Redesigning a nanobody against a DUF2188 protein

The target is a DUF2188 domain-containing protein from a Candidatus Competibacteraceae bacterium: MKTFEQQYPNLTAWIRMYDGWIAIGRDEMSHSLVRVLSPGGLVWESRKTYKSIDDALADADRAVAAEVATY

The starting nanobody, numbered sequentially along its chain, is: QVQLVETGGGLVQAGGSLRLSCVASGGTSNILTVGWFRQAPGKERDFVAGISWRNGGTYYQDSVKGRFTISRDNAKNTVYLQMNSLKPEDTAVYYCKANRWDEDDESAVLIVWGRGTLVTVSS

Modelled complex:
Amino acid sequence: MKTFEQQYPNLTAWIRMYDGWIAIGRDEMSHSLVRVLSPGGLVWESRKTYKSIDDALADADRAVAAEVATY
Amino acid sequence: QVQLVETGGGLVQAGGSLRLSCVASGGTSNILTVGWFRQAPGKERDFVAGISWRNGGTYYQDSVKGRFTISRDNAKNTVYLQMNSLKPEDTAVYYCKANRWDEDDESAVLIVWGRGTLVTVSS
Repeated sequence: MKTFEQQYPNLTAWIRMYDGWIAIGRDEMSHSLVRVLSPGGLVWESRKTYKSIDDALADADRAVAAEVATY
Repeated sequence: QVQLVETGGGLVQAGGSLRLSCVASGGTSNILTVGWFRQAPGKERDFVAGISWRNGGTYYQDSVKGRFTISRDNAKNTVYLQMNSLKPEDTAVYYCKANRWDEDDESAVLIVWGRGTLVTVSS
């Protein structure tokens, strides 16, 4: 069994190293299943319909990798 | 291909004002967020201000809140940073950054940085 950190290393770094966070489930302002956020606002949000939250988190993990690669 | 060009940097005395512009070209649909970042000599690049394309929400680093205002002009594909009450501590290269979603891959994000504009605030 993999831990969250093993399965989503870029999301883990986002939270621990880059002052970021992740929102799961809709809120007052958005219906997206997953959002990747920073103090400067939205970095990425899910746009697909997903059969599992794991699939959405995998896409979020790739989006964080793309984001931090530009730093 | 999207490009971002910052203008409006320069030398200004403490207490003065500048307005930075970030002009986007080459296809500006699908923007999620545009932000301003700055890098002082010997320091890491820091977030300054951001604006969400969906709802117009604005975000500010605490140290600039009340002094800086981010805004956009959709007709000109331009994001502005109005900087008032400038301090020597605001001296840095200011970068514009855009996060966009990919038209061909709904799961992807595309990130573009501008080349930067220097702001120098003298005492």

Every structure and every effect on binding described here comes from computer predictions of the complex, with nothing measured in the lab.

Q: In round 1, what comes of changing the nanobody's Ser52 to Asp in CDR2 and Glu106 to Asp in CDR3?

A: The pair is predicted to strengthen binding, and this design becomes the template, the best so far and the basis for further substitutions. Asp106 lies against target Lys48, as the glutamate did, and adds a hydrogen bond from its backbone to target Arg47. Asp52 grazes target Leu42, where serine had no stable contact. Either substitution could be responsible.

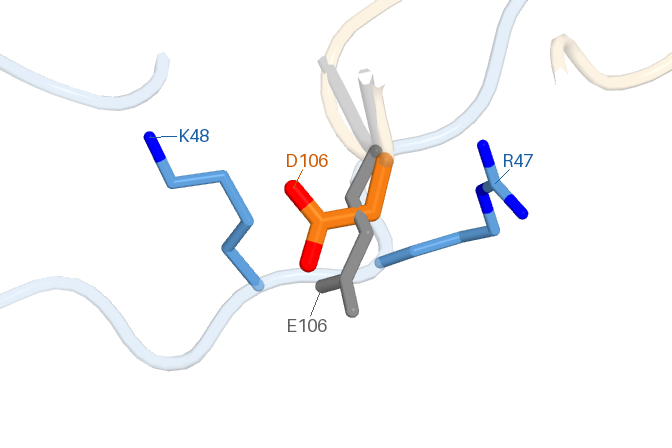
Glu106 to Asp beside target Arg47 and Lys48, with the old side chain in gray, the new one in orange and target residues in blue. Only one of the repeated predictions is pictured each time, with dashes for its possible hydrogen bonds; the discussion ignores those that don't recur across predictions.

Q: What does Ser107 to Asn do in CDR3?

A: It ranks about the same, so the template keeps serine. Ser107 rests against target Asp59 and hydrogen-bonds through its backbone to target Trp44. Asparagine keeps that bond, touches target Lys48, and hydrogen-bonds to the target's Tyr50, Asp59 and Arg47 backbone. However, binder Asp102 and Asp105 lose their backbone bonds to Arg47, and binder Asp106 leaves Lys48, so gains and losses may cancel.

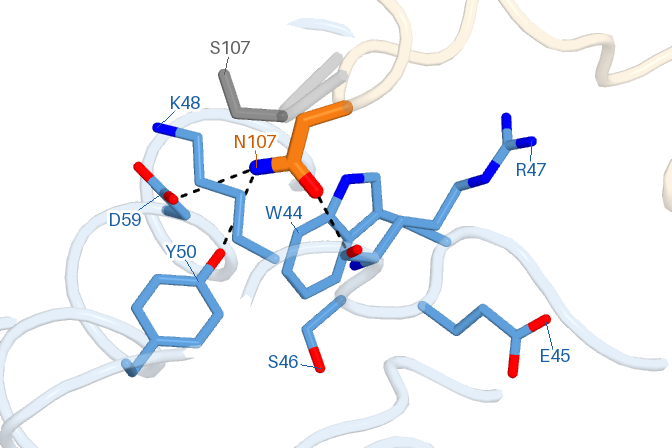
Ser107 to Asn among target residues including Trp44, Arg47, Tyr50 and Asp59.

Q: How does Leu32 to Phe fare in CDR1?

A: It is predicted to boost binding and joins the template. Leucine sat against target Leu42 and Trp44. Phenylalanine covers target Leu42 and Val43, while binder Trp101 picks up the contact with Trp44. The larger ring plausibly fills out the packing along this hydrophobic strand.

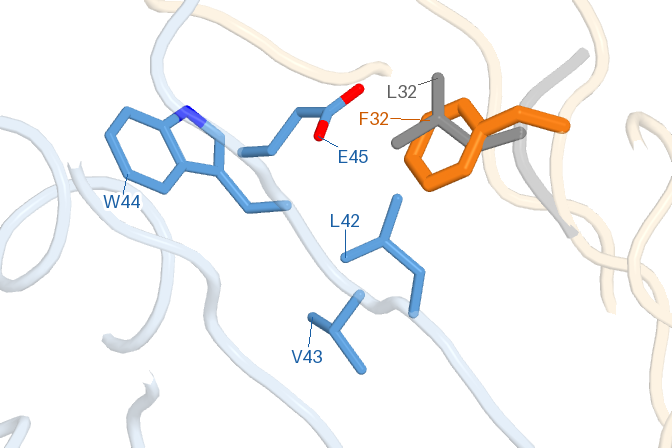
Leu32 to Phe next to target Leu42, Val43, Trp44 and Glu45.

Q: Round 4 combines Thr33 to Val in CDR1, Gly50 to Leu in CDR2, and Asp106 to Lys and Ala108 to Val in CDR3. What happens?

A: The variant ranks far worse and is dropped. It has no reliable predicted placement, so only the old contacts offer clues. Valine lacks the hydroxyl of Thr33, which hydrogen-bonds to the backbone of target Leu42. Leucine may crowd target Gly40, and lysine brings positive charge toward target Arg47 and Lys48.

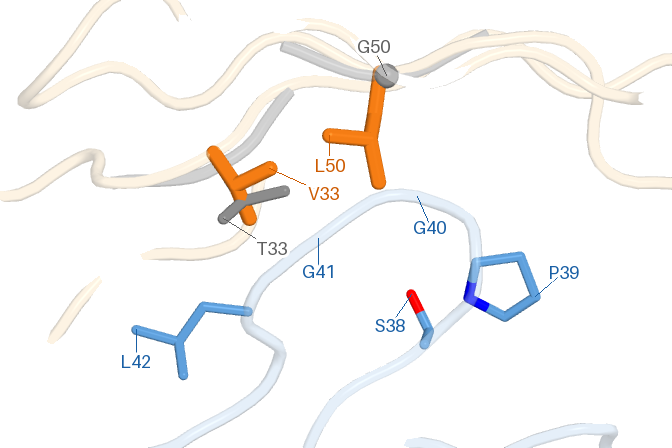
Thr33 to Val and Gly50 to Leu, laid onto the template's pose near target Ser38 through Leu42.

Q: What about Asn99 to Ser together with Asp102 to Asn, both in CDR3?

A: By the model, this design is less likely to bind, and the template stands. Asn99 hydrogen-bonds to target Glu67 and the backbone of target Val43, whereas serine, perhaps too short, holds no lasting contact. Binder positions 102 and 106 also lose their backbone bonds to target Arg47, so the cost cannot be assigned to one substitution.

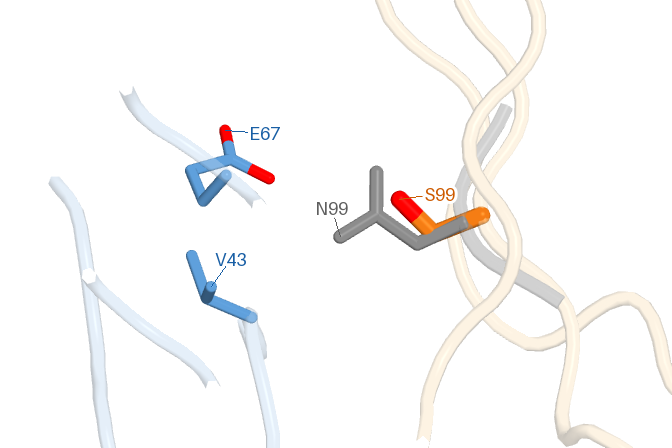
Asn99 to Ser with target Val43 and Glu67.

Q: How does CDR3 respond to Asp106 to His plus Val109 to Lys?

A: The combination is predicted to be very harmful and is set aside. No trustworthy complex emerges. In the template, Val109 leans on target Trp44, a hydrophobic contact that a long, charged lysine may suit poorly. Histidine could also disturb the loop beside target Arg47 and Lys48.

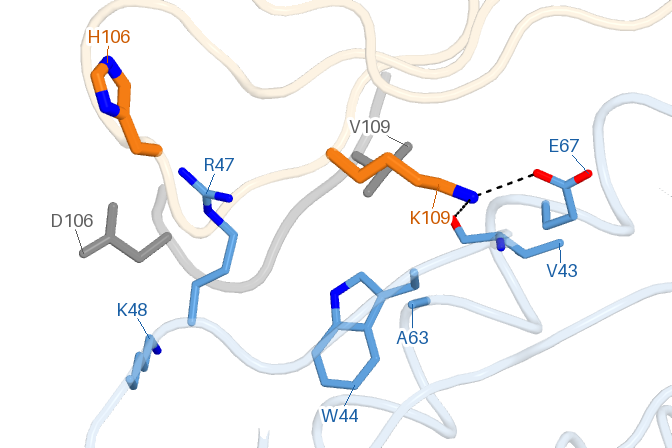
Val109 to Lys and Asp106 to His, with target residues including Trp44, Arg47 and Lys48.

Q: Round 7 makes Gly50 to Val, Asn55 to Asp and Tyr59 to Ala in CDR2, with Ser107 to Asp in CDR3. How does it rank?

A: Far worse than the template, which stays. The model cannot settle on a binding position, leaving the causes uncertain. Alanine removes the ring that covers target Pro39, Gly40 and Gly41, and Asp107 would put a negative charge beside target Asp59. The contact between binder Asn55 and target Met29 may suffer too.

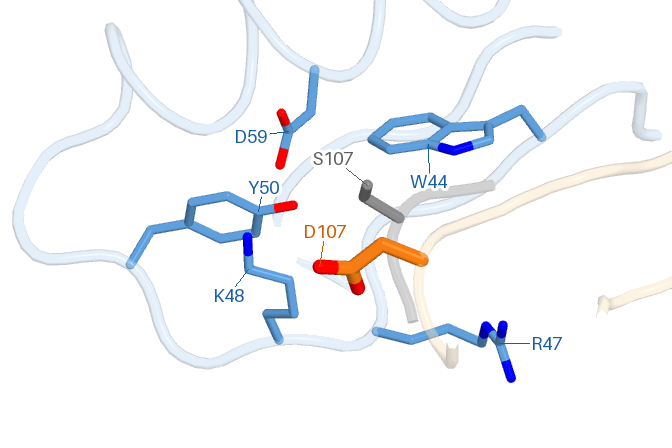
Ser107 to Asp, overlaid on the template's pose with target Trp44, Arg47, Lys48, Tyr50 and Asp59.

Q: What is the effect of Ile111 to Pro, late in CDR3?

A: This substitution is predicted to weaken binding greatly and is not kept. Isoleucine spans Ala66, Glu67 and Thr70 on a target helix, while proline reaches only Thr70. The helix appears to need a larger hydrophobic partner, and proline may also distort the binder's backbone.

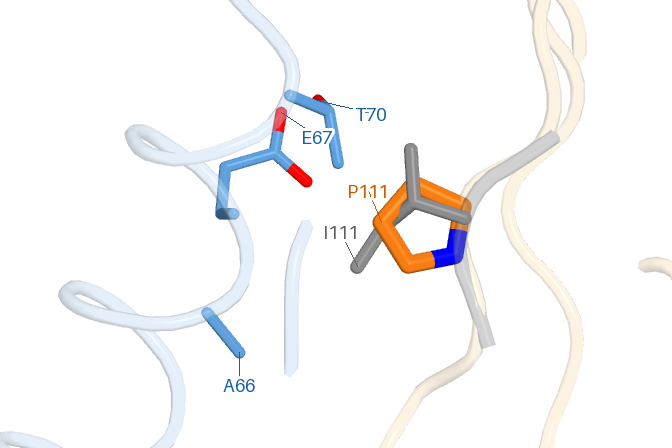
Ile111 to Pro facing target Ala66, Glu67 and Thr70.

Q: What follows from Arg54 to Asn in CDR2, along with Lys97 to His, Asp106 to Glu and Ala108 to Glu in CDR3?

A: The model rates this variant much less likely to bind, so it is discarded. Its position on the target is unresolved. The template has salt bridges from Arg54 to target Glu45 and from Lys97 to target Glu67. Neutral asparagine and mostly uncharged histidine would probably give these up, though the added glutamates may contribute as well.

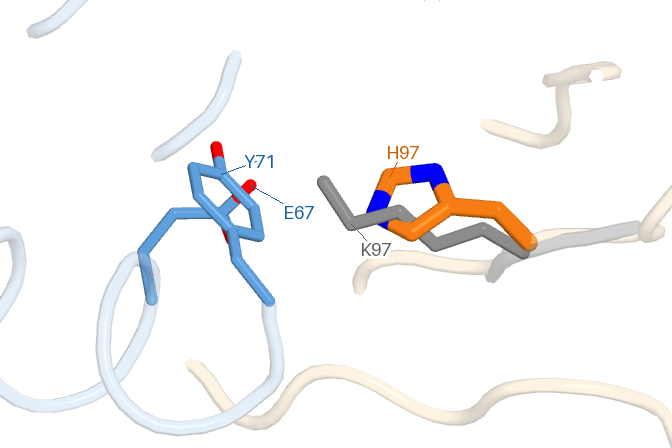
Lys97 to His, placed on the template's pose near target Glu67 and Tyr71.

Q: In round 10, what does Asp106 to Asn do by itself?

A: It is predicted to be harmless but no real help, and aspartate stays. The backbone bond to target Arg47 survives, and contact with target Lys48 passes to binder Ser107, which leaves target Asp59. Binder Asp102 loses its bond to Arg47. The even result suggests that negative charge at position 106 is dispensable, despite its positive neighbors.

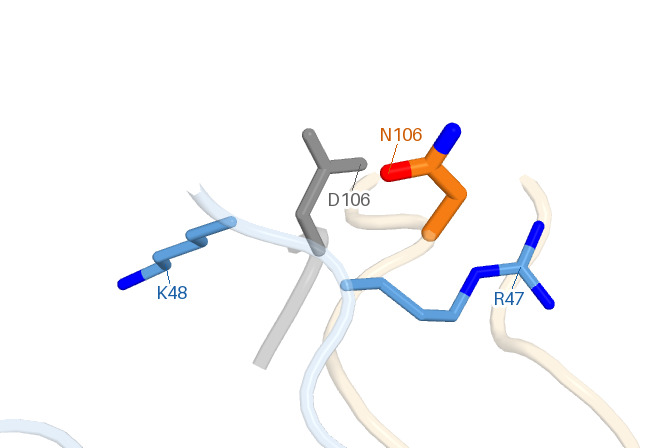
Asp106 to Asn alongside target Arg47 and Lys48.

Q: How does Phe32 to Leu in CDR1 combine with Asn99 to Gly in CDR3?

A: Together they are predicted to diminish binding sharply, and neither is kept. Leu32 still touches target Leu42 and Val43, but glycine loses the hydrogen bonds to target Val43 and Glu67, and other CDR3 contacts fall away. Undoing round 3 probably explains part of the drop. Its size, along with round 5, suggests that Asn99 matters too.

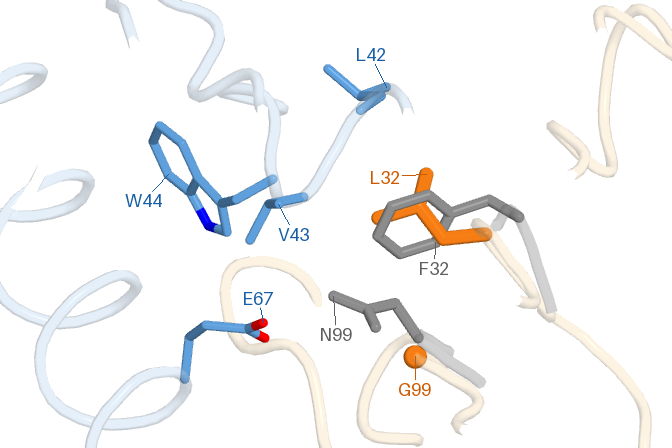
Phe32 to Leu and Asn99 to Gly with target Leu42, Val43, Trp44 and Glu67.

Q: And Phe32 to Leu paired with Trp101 to Arg in CDR3?

A: This ranks far worse, leaving the template unchanged. Trp101 lies across target Trp44, Glu45 and Arg47. Arginine forms a salt bridge with Glu45, but loses Trp44 and sits close to the like charge of Arg47. Binder Leu32 now only skims the strand. The salt bridge apparently cannot make up for the thinner packing and likely repulsion.

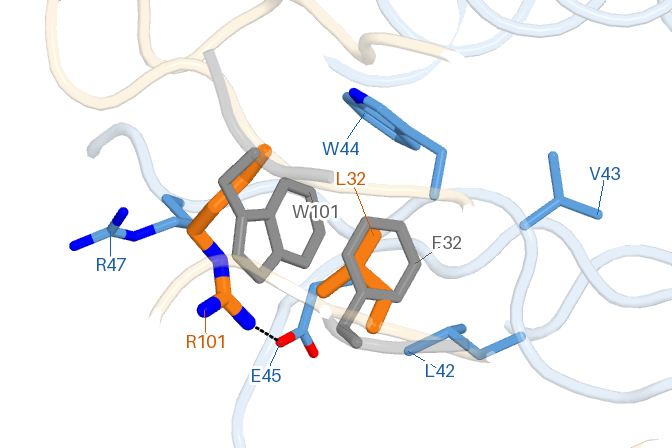
Trp101 to Arg and Phe32 to Leu along target Leu42 through Glu45 and Arg47.

Q: What happens with Ile51 to Ser in CDR2?

A: The ranking hardly moves, and the template is retained. Either residue only brushes target Gly40. Nearby, binder Asp52 gains contact with target Gly41 and a hydrogen bond to the backbone of target Leu42, and binder Arg54 settles against Leu42. These additions bring no clear predicted benefit.

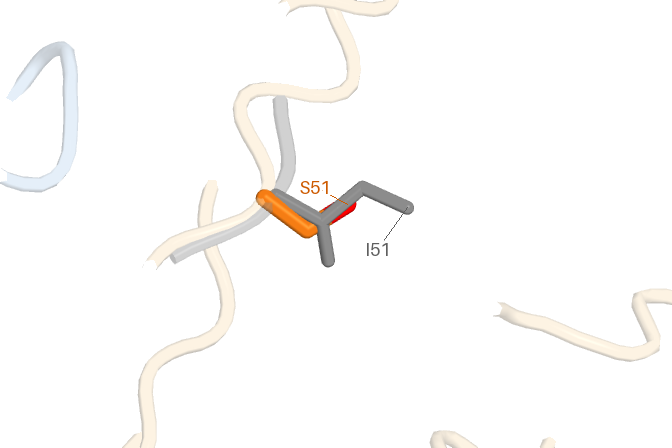
Ile51 to Ser, with no target residue near enough to be drawn.

Q: How does Tyr59 to Leu, also in CDR2, turn out?

A: It is predicted to be strongly harmful and is left behind. Tyrosine stretches over the target's Pro39, Gly40 and Gly41 loop, whereas leucine meets only Gly40. Flat aromatic rings pack well on proline and on the exposed backbone of glycine, which likely explains why a branched side chain is a poor replacement.

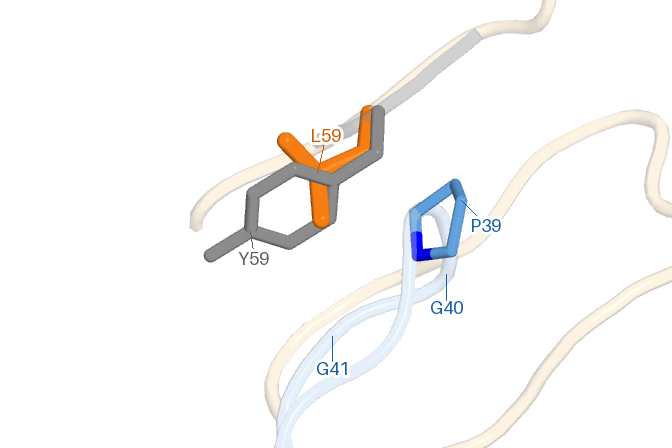
Tyr59 to Leu over target Pro39, Gly40 and Gly41.

Q: Round 15 tries Gly50 to Pro in CDR2. What is the result?

A: Binding is predicted to weaken, so glycine remains. Proline presses against target Gly40 and Gly41, where glycine made only a glancing contact with Gly40. Binder Tyr59 loses its hold on those same residues, and binder Asp102 loses its bond to target Arg47. Proline seems to win its contacts at the expense of a more useful neighbor.

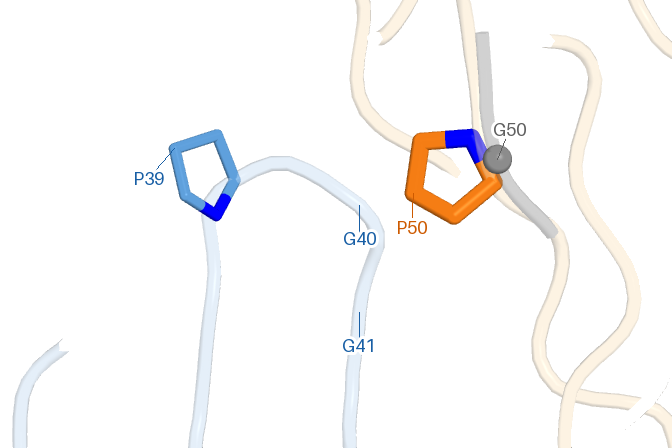
Gly50 to Pro near target Pro39, Gly40 and Gly41.

Q: What do Lys97 to Asp and Ile111 to His do together in CDR3?

A: They make the design far less likely to bind, by the model, and are rejected. There is no dependable structure to inspect, but both positions face the target helix in the template. Aspartate would replace the salt bridge to target Glu67 with a like charge, and histidine would put a polar ring where isoleucine meets target Ala66, Glu67 and Thr70.

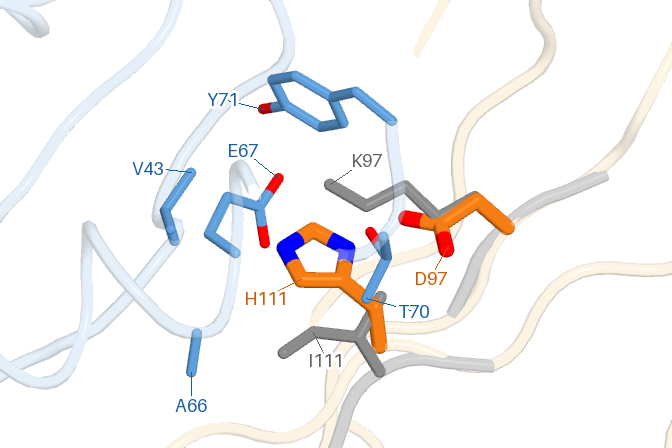
Ile111 to His and Lys97 to Asp, superimposed on the template's pose near target Ala66, Glu67, Thr70 and Tyr71.

Q: What if CDR3 takes Asp102 to Tyr, Asp105 to Thr, Asp106 to Arg and Ser107 to Gly?

A: The design ranks far worse and goes no further. The model finds no convincing way to dock it. These substitutions strip the aspartates from a loop that faces target Arg47 and Lys48, and add a positive charge there. Glycine may also loosen the backbone that bonds to target Trp44. Their separate effects are unknown.

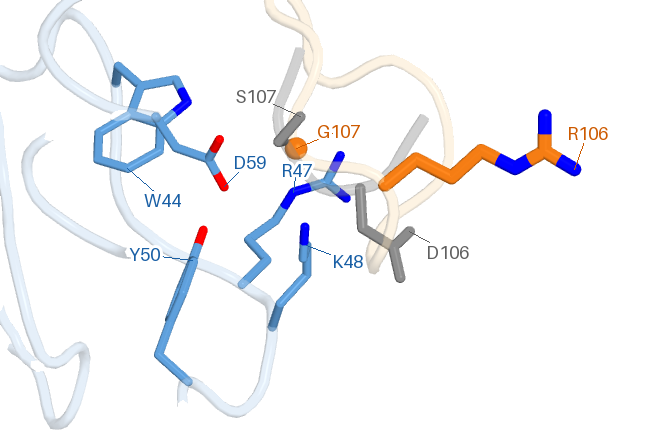
Ser107 to Gly and Asp106 to Arg, laid onto the template's pose by target Trp44, Arg47, Lys48, Tyr50 and Asp59.

Q: Round 18 brings Thr33 to Asn in CDR1, Ile51 to Ser in CDR2, and Arg100 to Tyr and Ser107 to Asn in CDR3. How does it fare?

A: The set is predicted to be helpful and becomes the template. Asn33 keeps threonine's hydrogen bond to the backbone of target Leu42 and adds a bond to that of target Gly40. Ser51 and Asn107 come with much the same contacts as in rounds 13 and 2, where each alone was neutral. Position 100 has no persistent target contact before or after. Asn33 is a plausible contributor, but an indirect effect of Tyr100 or cooperation among the substitutions is also possible.

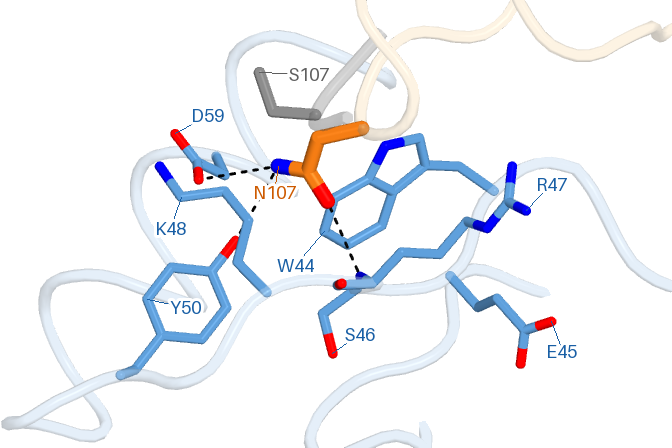
Ser107 to Asn with target Trp44 through Lys48, Tyr50 and Asp59.

Q: What comes of Phe32 to Asp in CDR1, Asp52 to Glu in CDR2, and Lys97 to Ile and Asn107 to Asp in CDR3?

A: They are predicted to diminish binding severely, and the template holds. Without a credible complex, the reasons are inferred. Asp32 would put charge against hydrophobic target Leu42 and Val43, Ile97 cannot form a salt bridge with target Glu67, and Asp107 may repel target Asp59. The longer Glu52 might also miss the backbone of target Leu42.

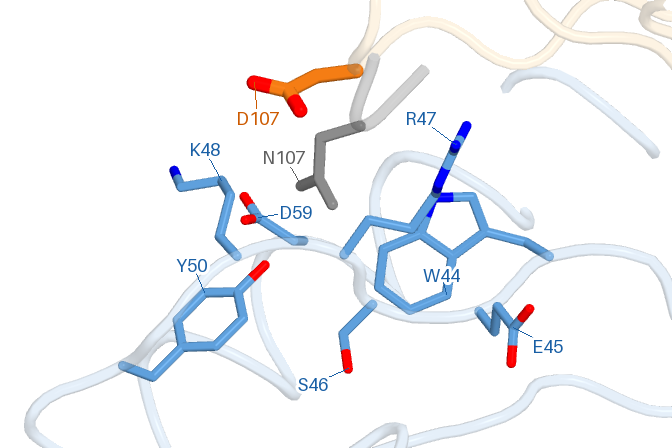
Asn107 to Asp, overlaid on the template's pose among target residues including Trp44, Tyr50 and Asp59.

The best design overall is the one from round 18. It ranks far better than the start, and its interface is predicted with confidence. It carries Leu32 to Phe, Thr33 to Asn, Ile51 to Ser, Ser52 to Asp, Arg100 to Tyr, Glu106 to Asp and Ser107 to Asn.

Its sequence is: QVQLVETGGGLVQAGGSLRLSCVASGGTSNIFNVGWFRQAPGKERDFVAGSDWRNGGTYYQDSVKGRFTISRDNAKNTVYLQMNSLKPEDTAVYYCKANYWDEDDDNAVLIVWGRGTLVTVSS

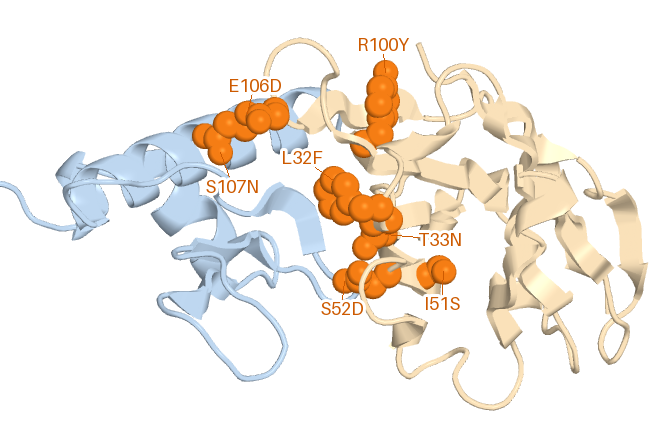
The whole final complex, with the target in pale blue, the binder in pale orange and side chains that differ from the start as orange spheres.

Against this target, the predictions favor aromatic cover along the stretch from target Pro39 to Arg47. Binder Tyr59 and framework Phe47 lie on the proline and glycine loop, while binder Phe32 and Trp101 cover the strand that follows. At both 32 and 59, single substitutions show the aromatic residue ranking above leucine. Short polar side chains complement this packing, with binder Asn33, Asp52, Asn99 and Asn107 hydrogen-bonding to exposed target backbone, although serine does about as well at 107 when compared alone.

On the target helix, the predictions favor a substantial hydrophobic side chain at binder position 111 and, less directly, a positive charge at 97 opposite target Glu67. The binder's framework Trp113 adds contacts with target Thr70 and Tyr71, and its Val109 supplies a nonpolar partner for target Trp44. Binder position 106 bonds through its backbone and accepts aspartate or asparagine, while 51 tolerates isoleucine or serine.

The clearest things to avoid in the binder are proline at 111 or 50 and leucine at 59. Combined substitutions argue more tentatively against bulk at 50, shortening Asn99, charge at 32 or 109, aspartate at 107, and positive side chains near target Arg47 and Lys48. Extra contacts alone do not ensure a better prediction, so each one is worth weighing against what its neighbors give up.